The target was a DUF99 family protein from Acidianus. The site combined a strand, where a binder could pair backbone to backbone, with a neighboring helix and several loops. Nobody measured binding here, so all the structures and outcomes are computer predictions.

Target: MKIIGIGHEDFEEEGKIAKDFGGVYIGNKLILLEDLMKNEDEVIIIDSLRREGFIVMTVENIYPGIFSYNELENYLLNAKIKGISPRITIVAFSKNYEELVRCFLNCKLSKK

Starting design, a 72-residue minibinder: NVRKRLTPEELKKIAKQLAKTDDLDELIKRLEELGIDPTEEEIEYRGREYVEIEVDDDGNPYLVIFRKKKKQ

Co-folded model of the target and the binder:
């Protein structure tokens, strides 16, 4: 299992929490996703949410249009074409809900 | 009281259950055993099922589960 933080520059830093849990923060360098996901059974992607809240979405089979054809979807589809298709969990949150993400990740990492 | 206001304790319970549970039917059952009743919304065919904690106009958090309609 690998934890990968994404985001846009200085104002979307929520994904940096991934580093506190042994993961990496790649910002908007989504080209790096393929190598990071290689040989993983599950990947957790941590992103910012531009509204107040907390989202958890699990994807076992990426397909065109699942994220309304956004840039992340394109990189995930390209990885799938190359046989790199782990289970993907997307966690997006606003700053006020950081504690919930920490609870989620702590519980997820203690699961065997 | 259309939607129950979630306490910080209830929010943490939801986050923990989301980490333990991969199945939405099981998630809903476990949350109901904890006294937490989600709002369920139907999504379109192209969407992916997911769980969200939303905030209403008064600033109160509530739980929404977006699901595809089950065919009988």
């Amino acid at each position: 299992m690998k934890i990968i933080g994404i985001g846009h520059e200085d104002f979307e830093e929520e994904g940096k929490i991934a580093k506190d849990f042994g993961g990496v923060y790649i910002g908007n360098k989504l080209i790096l996703l393929e190598d990071l996901m290689k040989n993983e059974d599950e990947v957790i992607i941590i992103d910012s949410l531009r509204r107040e809240g907390f989202i958890v979405m699990t994807v076992e089979n990426i397909y065109p249009g699942i994220f309304s054809y956004n840039e992340l979807e394109n990189y995930l589809l390209n990885a799938k074409i190359k046989g790199i298709s782990p289970r993907i969990t997307i966690v997006a949150f606003s700053k006020n809900y950081e504690e919930l993400v920490r609870c989620f990740l702590n519980c997820k990492l203690s699961k065997k | 009281n259309v939607r129950k206001r979630l306490t910080p304790e209830e929010l943490k319970k939801i986050a923990k259950q989301l980490a333990k549970t991969d199945d939405l039917d099981e998630l809903i059952k476990r949350l109901e055993e904890l006294g937490i009743d989600p709002t369920e919304e139907e999504i379109e065919y192209r969407g992916r099922e997911y769980v969200e904690i939303e905030v209403d106009d008064d600033g109160n958090p509530y739980l929404v589960i977006f699901r595809k309609k089950k065919k009988q």

At the start, the binder's first helix lay against the target's helix from Leu100 to Lys108, and its second strand ran alongside the target's Phe54 to Met57. The starting design served as the current lead until a mutant beat it.

By the model's reckoning, V55K bound about as well as the current lead. Val55, on the binder's second strand, had touched the target's Glu52 and Tyr97. Lysine formed a salt bridge with that glutamate and gave up the tyrosine, which the binder's Ile53 picked up. The trade apparently came out even, and valine stayed.

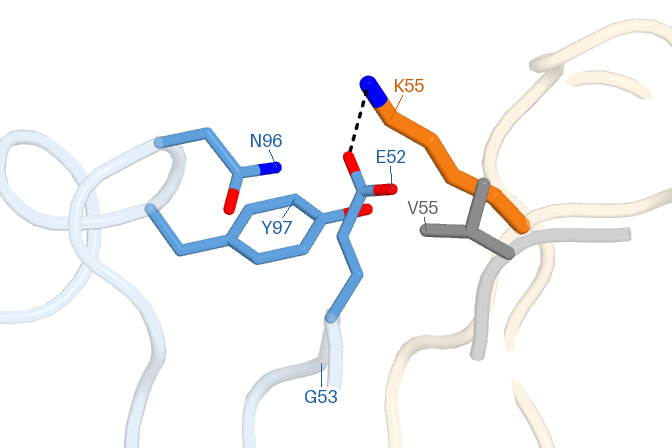
V55K near the target's Glu52 and Tyr97, with the old side chain in gray, the new one in orange and target residues in blue. Throughout, dashed lines are the polar contacts of just the one model drawn; the text follows the consensus of the predictions, so the two can differ.

The way I read the prediction, V51M was a loss for binding. Both residues made the same backbone hydrogen bond to the target's Val56, so the contacts didn't explain it. Valine generally suits a strand better than flexible methionine does, which may have mattered.

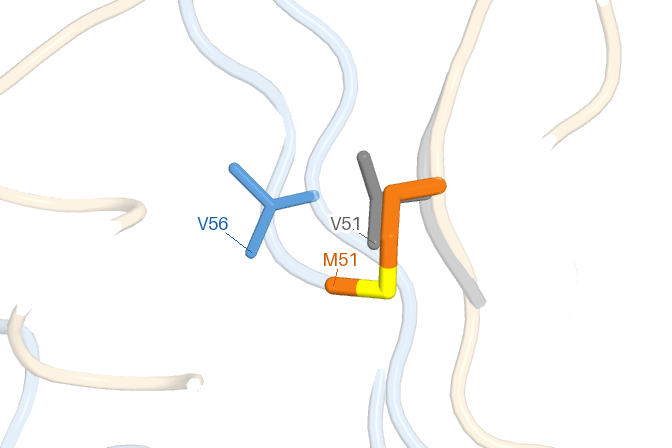
V51M beside the target's Val56.

What R48P did to predicted binding was strengthen it. In the binder's loop before the second strand, Arg48 had leaned on the target's Met57 and Ile66 and hydrogen-bonded to the Thr58 backbone. Proline lost that bond but added Val59 and Phe67 to the packing, while the binder's helix lost contacts from Lys12 to the target's Glu99 and from Ala15 to its Leu100. A compact, nonpolar ring probably suited this greasy patch and may have stiffened the loop. This mutant became the current lead.

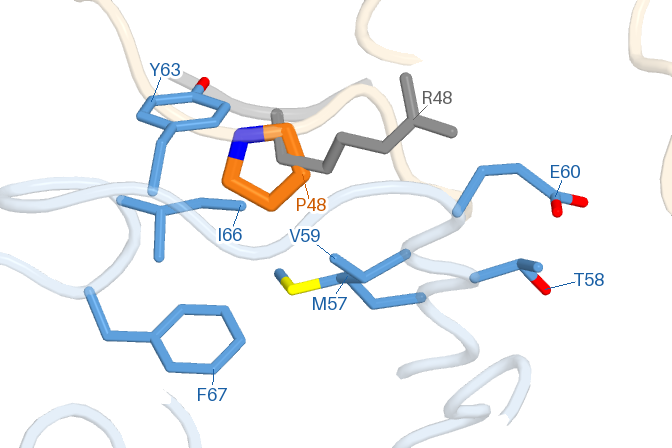
R48P among the target's Met57, Thr58, Val59, Ile66 and Phe67.

The R46I mutant showed essentially unchanged binding in the model. Isoleucine kept this loop position's backbone hydrogen bond to the target's Tyr63 and added packing on Gly65. Arginine's charge seemed dispensable, but the edit offered no advantage and wasn't kept.

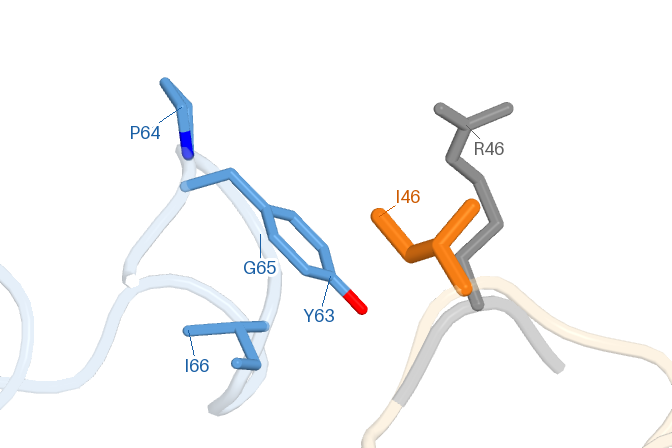
R46I near the target's Tyr63 and Gly65.

In simulations of the complex, L18I bound about as favorably as the current lead. Either isomer reached from the binder's helix to the target's Val56 and Phe104. Nearby, the binder's Ala15 swapped the target's Cys103 for Phe54 and Leu100, with no net benefit.

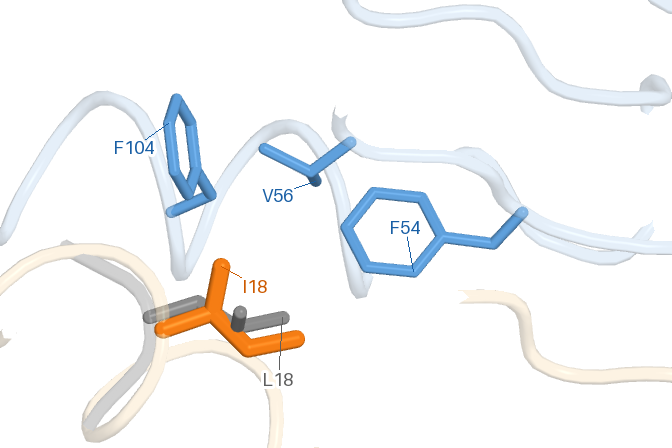
L18I with the target's Phe54, Val56 and Phe104.

Incorporating L18A was predicted to leave affinity about where it was. Even alanine still touched the target's Val56 and Phe104, and the binder's Ala15 shifted much as before. I inferred that this position sat close to the target and didn't depend on bulk. Leucine stayed.

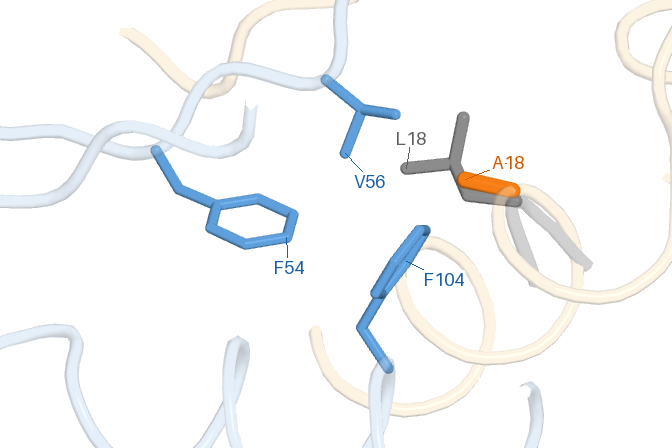
L18A with the target's Phe54, Val56 and Phe104.

The model judged A15L a far weaker binder than the current lead. Ala15, on the binder's helix, had rested against the target's Cys103, and leucine reached Phe54 as well. However, the binder's Lys16 and Lys20 came off the target's Cys103 and Cys107, and new backbone hydrogen bonds to its Tyr97 and Lys108 didn't compensate. The larger side chain probably kept the helices from sitting snugly together.

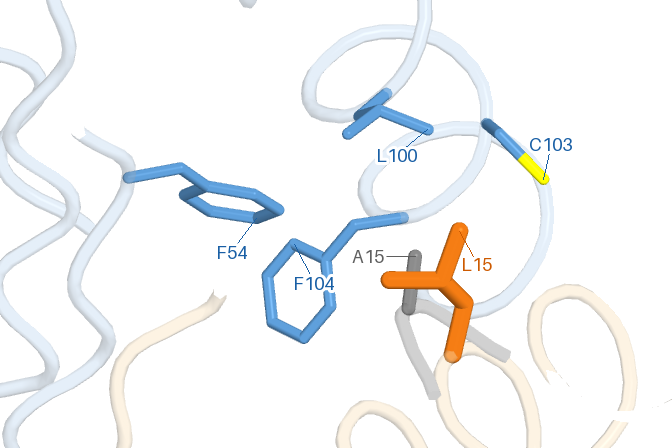
A15L among the target's Phe54, Leu100, Cys103 and Phe104.

E49Q was a non-event for computed binding. The binder's loop residue Glu49 only grazed the target's Met57 and Thr58, and glutamine grazed just Met57, so there was probably little for the charge to do. The binder's Pro48 also lost the target's Val59 at no evident cost.

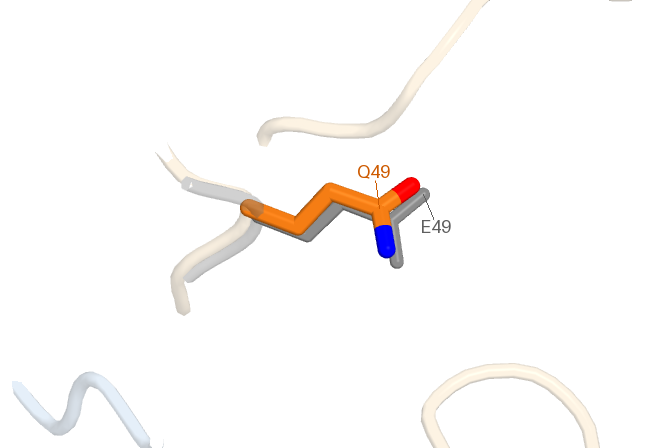
E49Q, with no target residue close enough to be drawn.

A15F weakened predicted binding. Phenylalanine traded alanine's contact with the target's Cys103 for Phe54, Leu100 and Val101, while the binder's Ala19 lost the target's Lys108 and its Lys20 lost Cys107. Again, bulk seemed to unseat the far end of the helix. The ring's nonpolar packing may explain why it cost less than leucine.

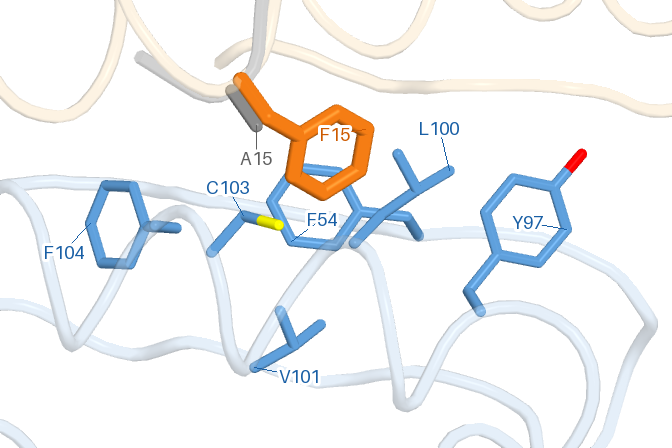
A15F among the target's Phe54, Leu100, Val101 and Cys103.

The I53V mutant showed much the same modelled binding as the current lead. On the binder's second strand, valine preserved both the backbone hydrogen bond and the packing with the target's Phe54. Both residues are beta-branched and comfortable in strands, so the extra carbon apparently did little. Isoleucine stayed.

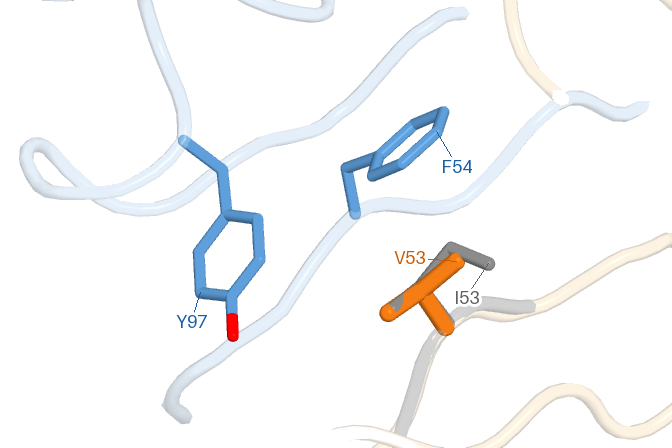
I53V with the target's Phe54 and Tyr97.

When simulated with the target, A15K bound far less favorably than the current lead. Alanine had nestled against the target's Cys103, but with lysine the model couldn't place the binder reliably, leaving no contacts to interpret. A long, charged side chain would plausibly be hard to bury in this tight, nonpolar spot.

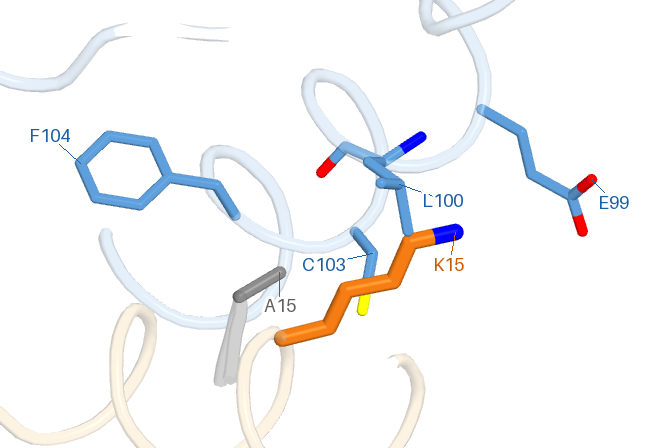
A15K laid onto the earlier design's pose, near the target's Glu99, Leu100, Cys103 and Phe104.

Introducing R46D made no real difference to expected affinity. Aspartate lost the backbone hydrogen bond to the target's Tyr63 and only brushed Tyr63 and Gly65. With positive, nonpolar and negative residues all faring alike, this part of the binder's loop looked permissive.

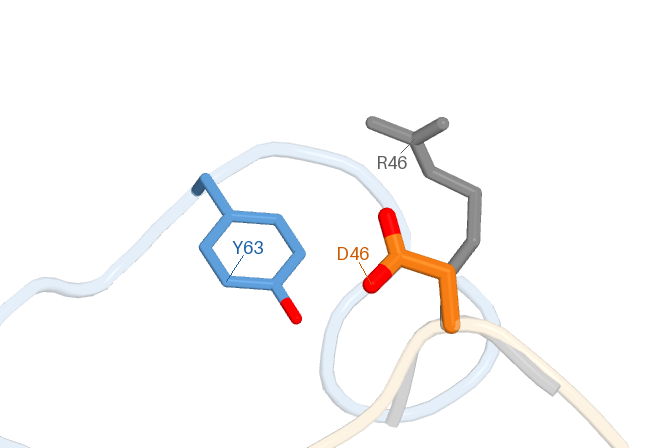
R46D beside the target's Tyr63.

By the model's estimate, A19V was a weaker binder than the current lead. Like alanine, valine packed from the binder's helix onto the target's Phe104, Cys107 and Lys108, and it added a backbone hydrogen bond to Lys108. The binder's Lys16 also replaced its Lys20 against the target's Cys107. I suspected that branching nudged the helix, and valine is a poorer helix former anyway.

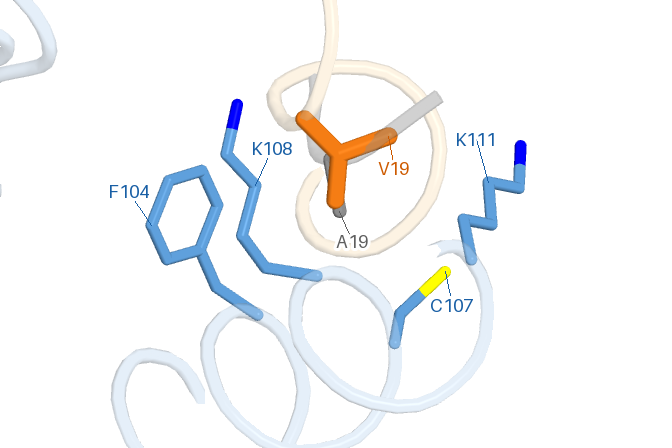
A19V against the target's Phe104, Cys107 and Lys108.

As I saw the prediction, L11Q was a gain for binding. Glutamine, early in the binder's helix, packed on the target's Leu100 just as leucine had. The binder's Ala15 gained the target's Phe54 and its Pro48 lost Val59, but both shifts had appeared in neutral mutants, so the contacts didn't settle the cause. Perhaps a polar tip suited the rim of the interface. The edit joined R48P in the current lead.

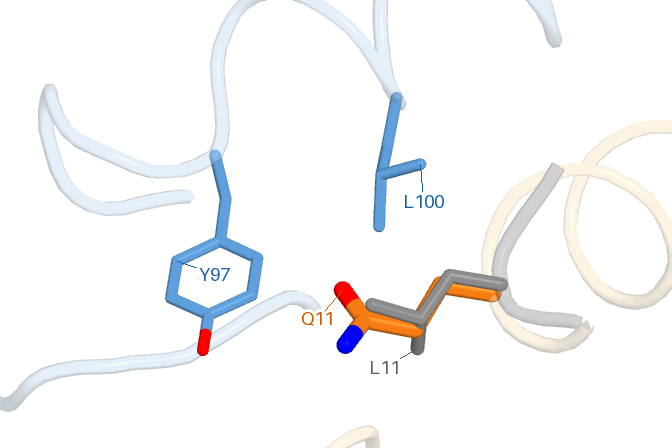
L11Q near the target's Tyr97 and Leu100.

P8R left computed binding roughly as it was. Pro8, near the start of the binder's helix, had made no lasting contact, and arginine merely skimmed the target's Asn96, Glu99 and Leu100. It was probably too peripheral to make use of the glutamate's opposite charge, and it wasn't kept.

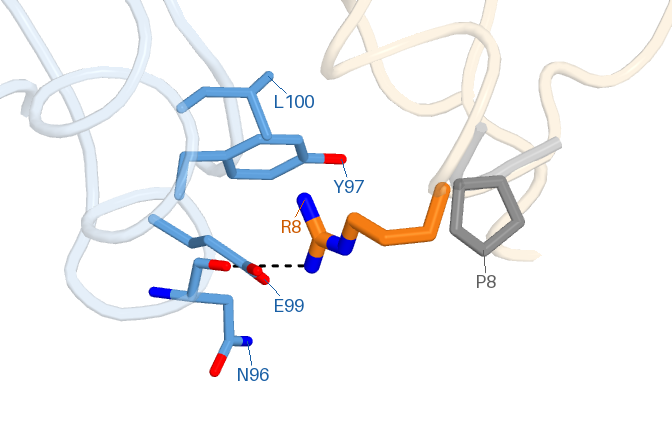
P8R near the target's Asn96, Glu99 and Leu100.

The V51I mutant showed poorer predicted binding. Isoleucine kept the backbone hydrogen bond to the target's Val56 and added packing there, but the binder's Ala15 lost the target's Phe54 and its Asp22 moved off Thr58. Since isoleucine suits strands well, strand preference alone couldn't account for both this and methionine. Limited room around the binder's Val51 was the simpler guess.

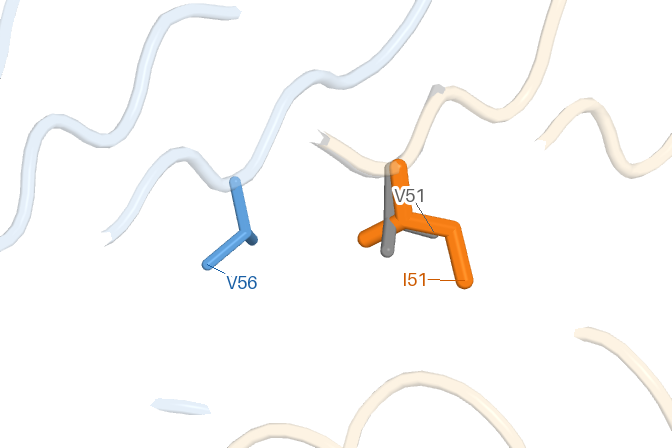
V51I beside the target's Val56.

In the simulated complex, G47R bound about as favorably as the current lead. The binder's loop glycine had hardly reached the target's Tyr63 and Ile66, whereas arginine hydrogen-bonded to Ser68. Such a bond probably competed with water and was worth little, and glycine stayed.

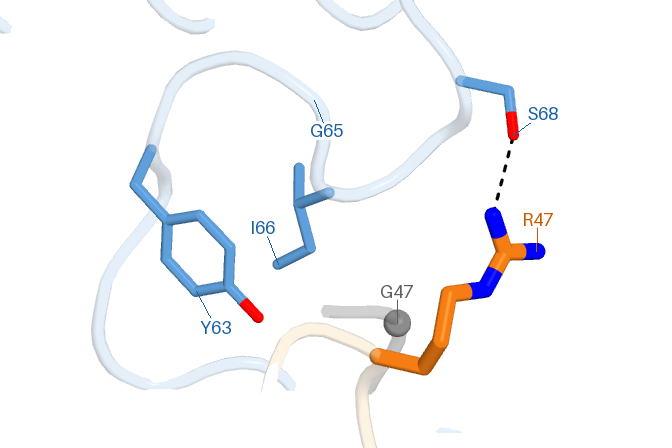
G47R near the target's Tyr63, Ile66 and Ser68.

The best design overall was L11Q+R48P, with a confidently modelled interface and far better predicted binding than the start.

Final design: NVRKRLTPEEQKKIAKQLAKTDDLDELIKRLEELGIDPTEEEIEYRGPEYVEIEVDDDGNPYLVIFRKKKKQ

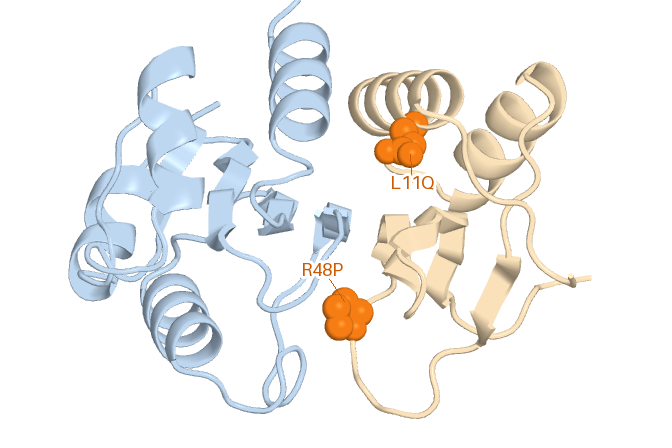
The whole final complex, with the target in pale blue, the binder in pale orange and the side chains that differ from the start as orange spheres.

For this target, the predictions favored a closely seated helix and a paired strand. The binder's helix did best with alanine at 15 and 19, facing the target's Phe54, Leu100, Cys103, Phe104, Cys107 and Lys108, and with glutamine over leucine at 11. On the binder's strand, Val51 and either isoleucine or valine at 53 paired with the target's Val56 and Phe54. In the loop, proline at 48 suited the target's nonpolar Met57, Ile66 and Phe67. The binder's Tyr50 packing on the target's Ile55 and Met57 was present in both the starting and final designs but never tested, as were salt bridges from its Asp22 and Glu52 to the target's Arg87 and Arg51.

Binder positions 8, 18, 46, 47, 49 and 55 tolerated what was tried, and new polar contacts around the edges brought no predicted gain. The main thing the predictions argued against was extra bulk at binder positions 15, 19 and 51, even when it added contacts, and above all leucine or lysine at 15.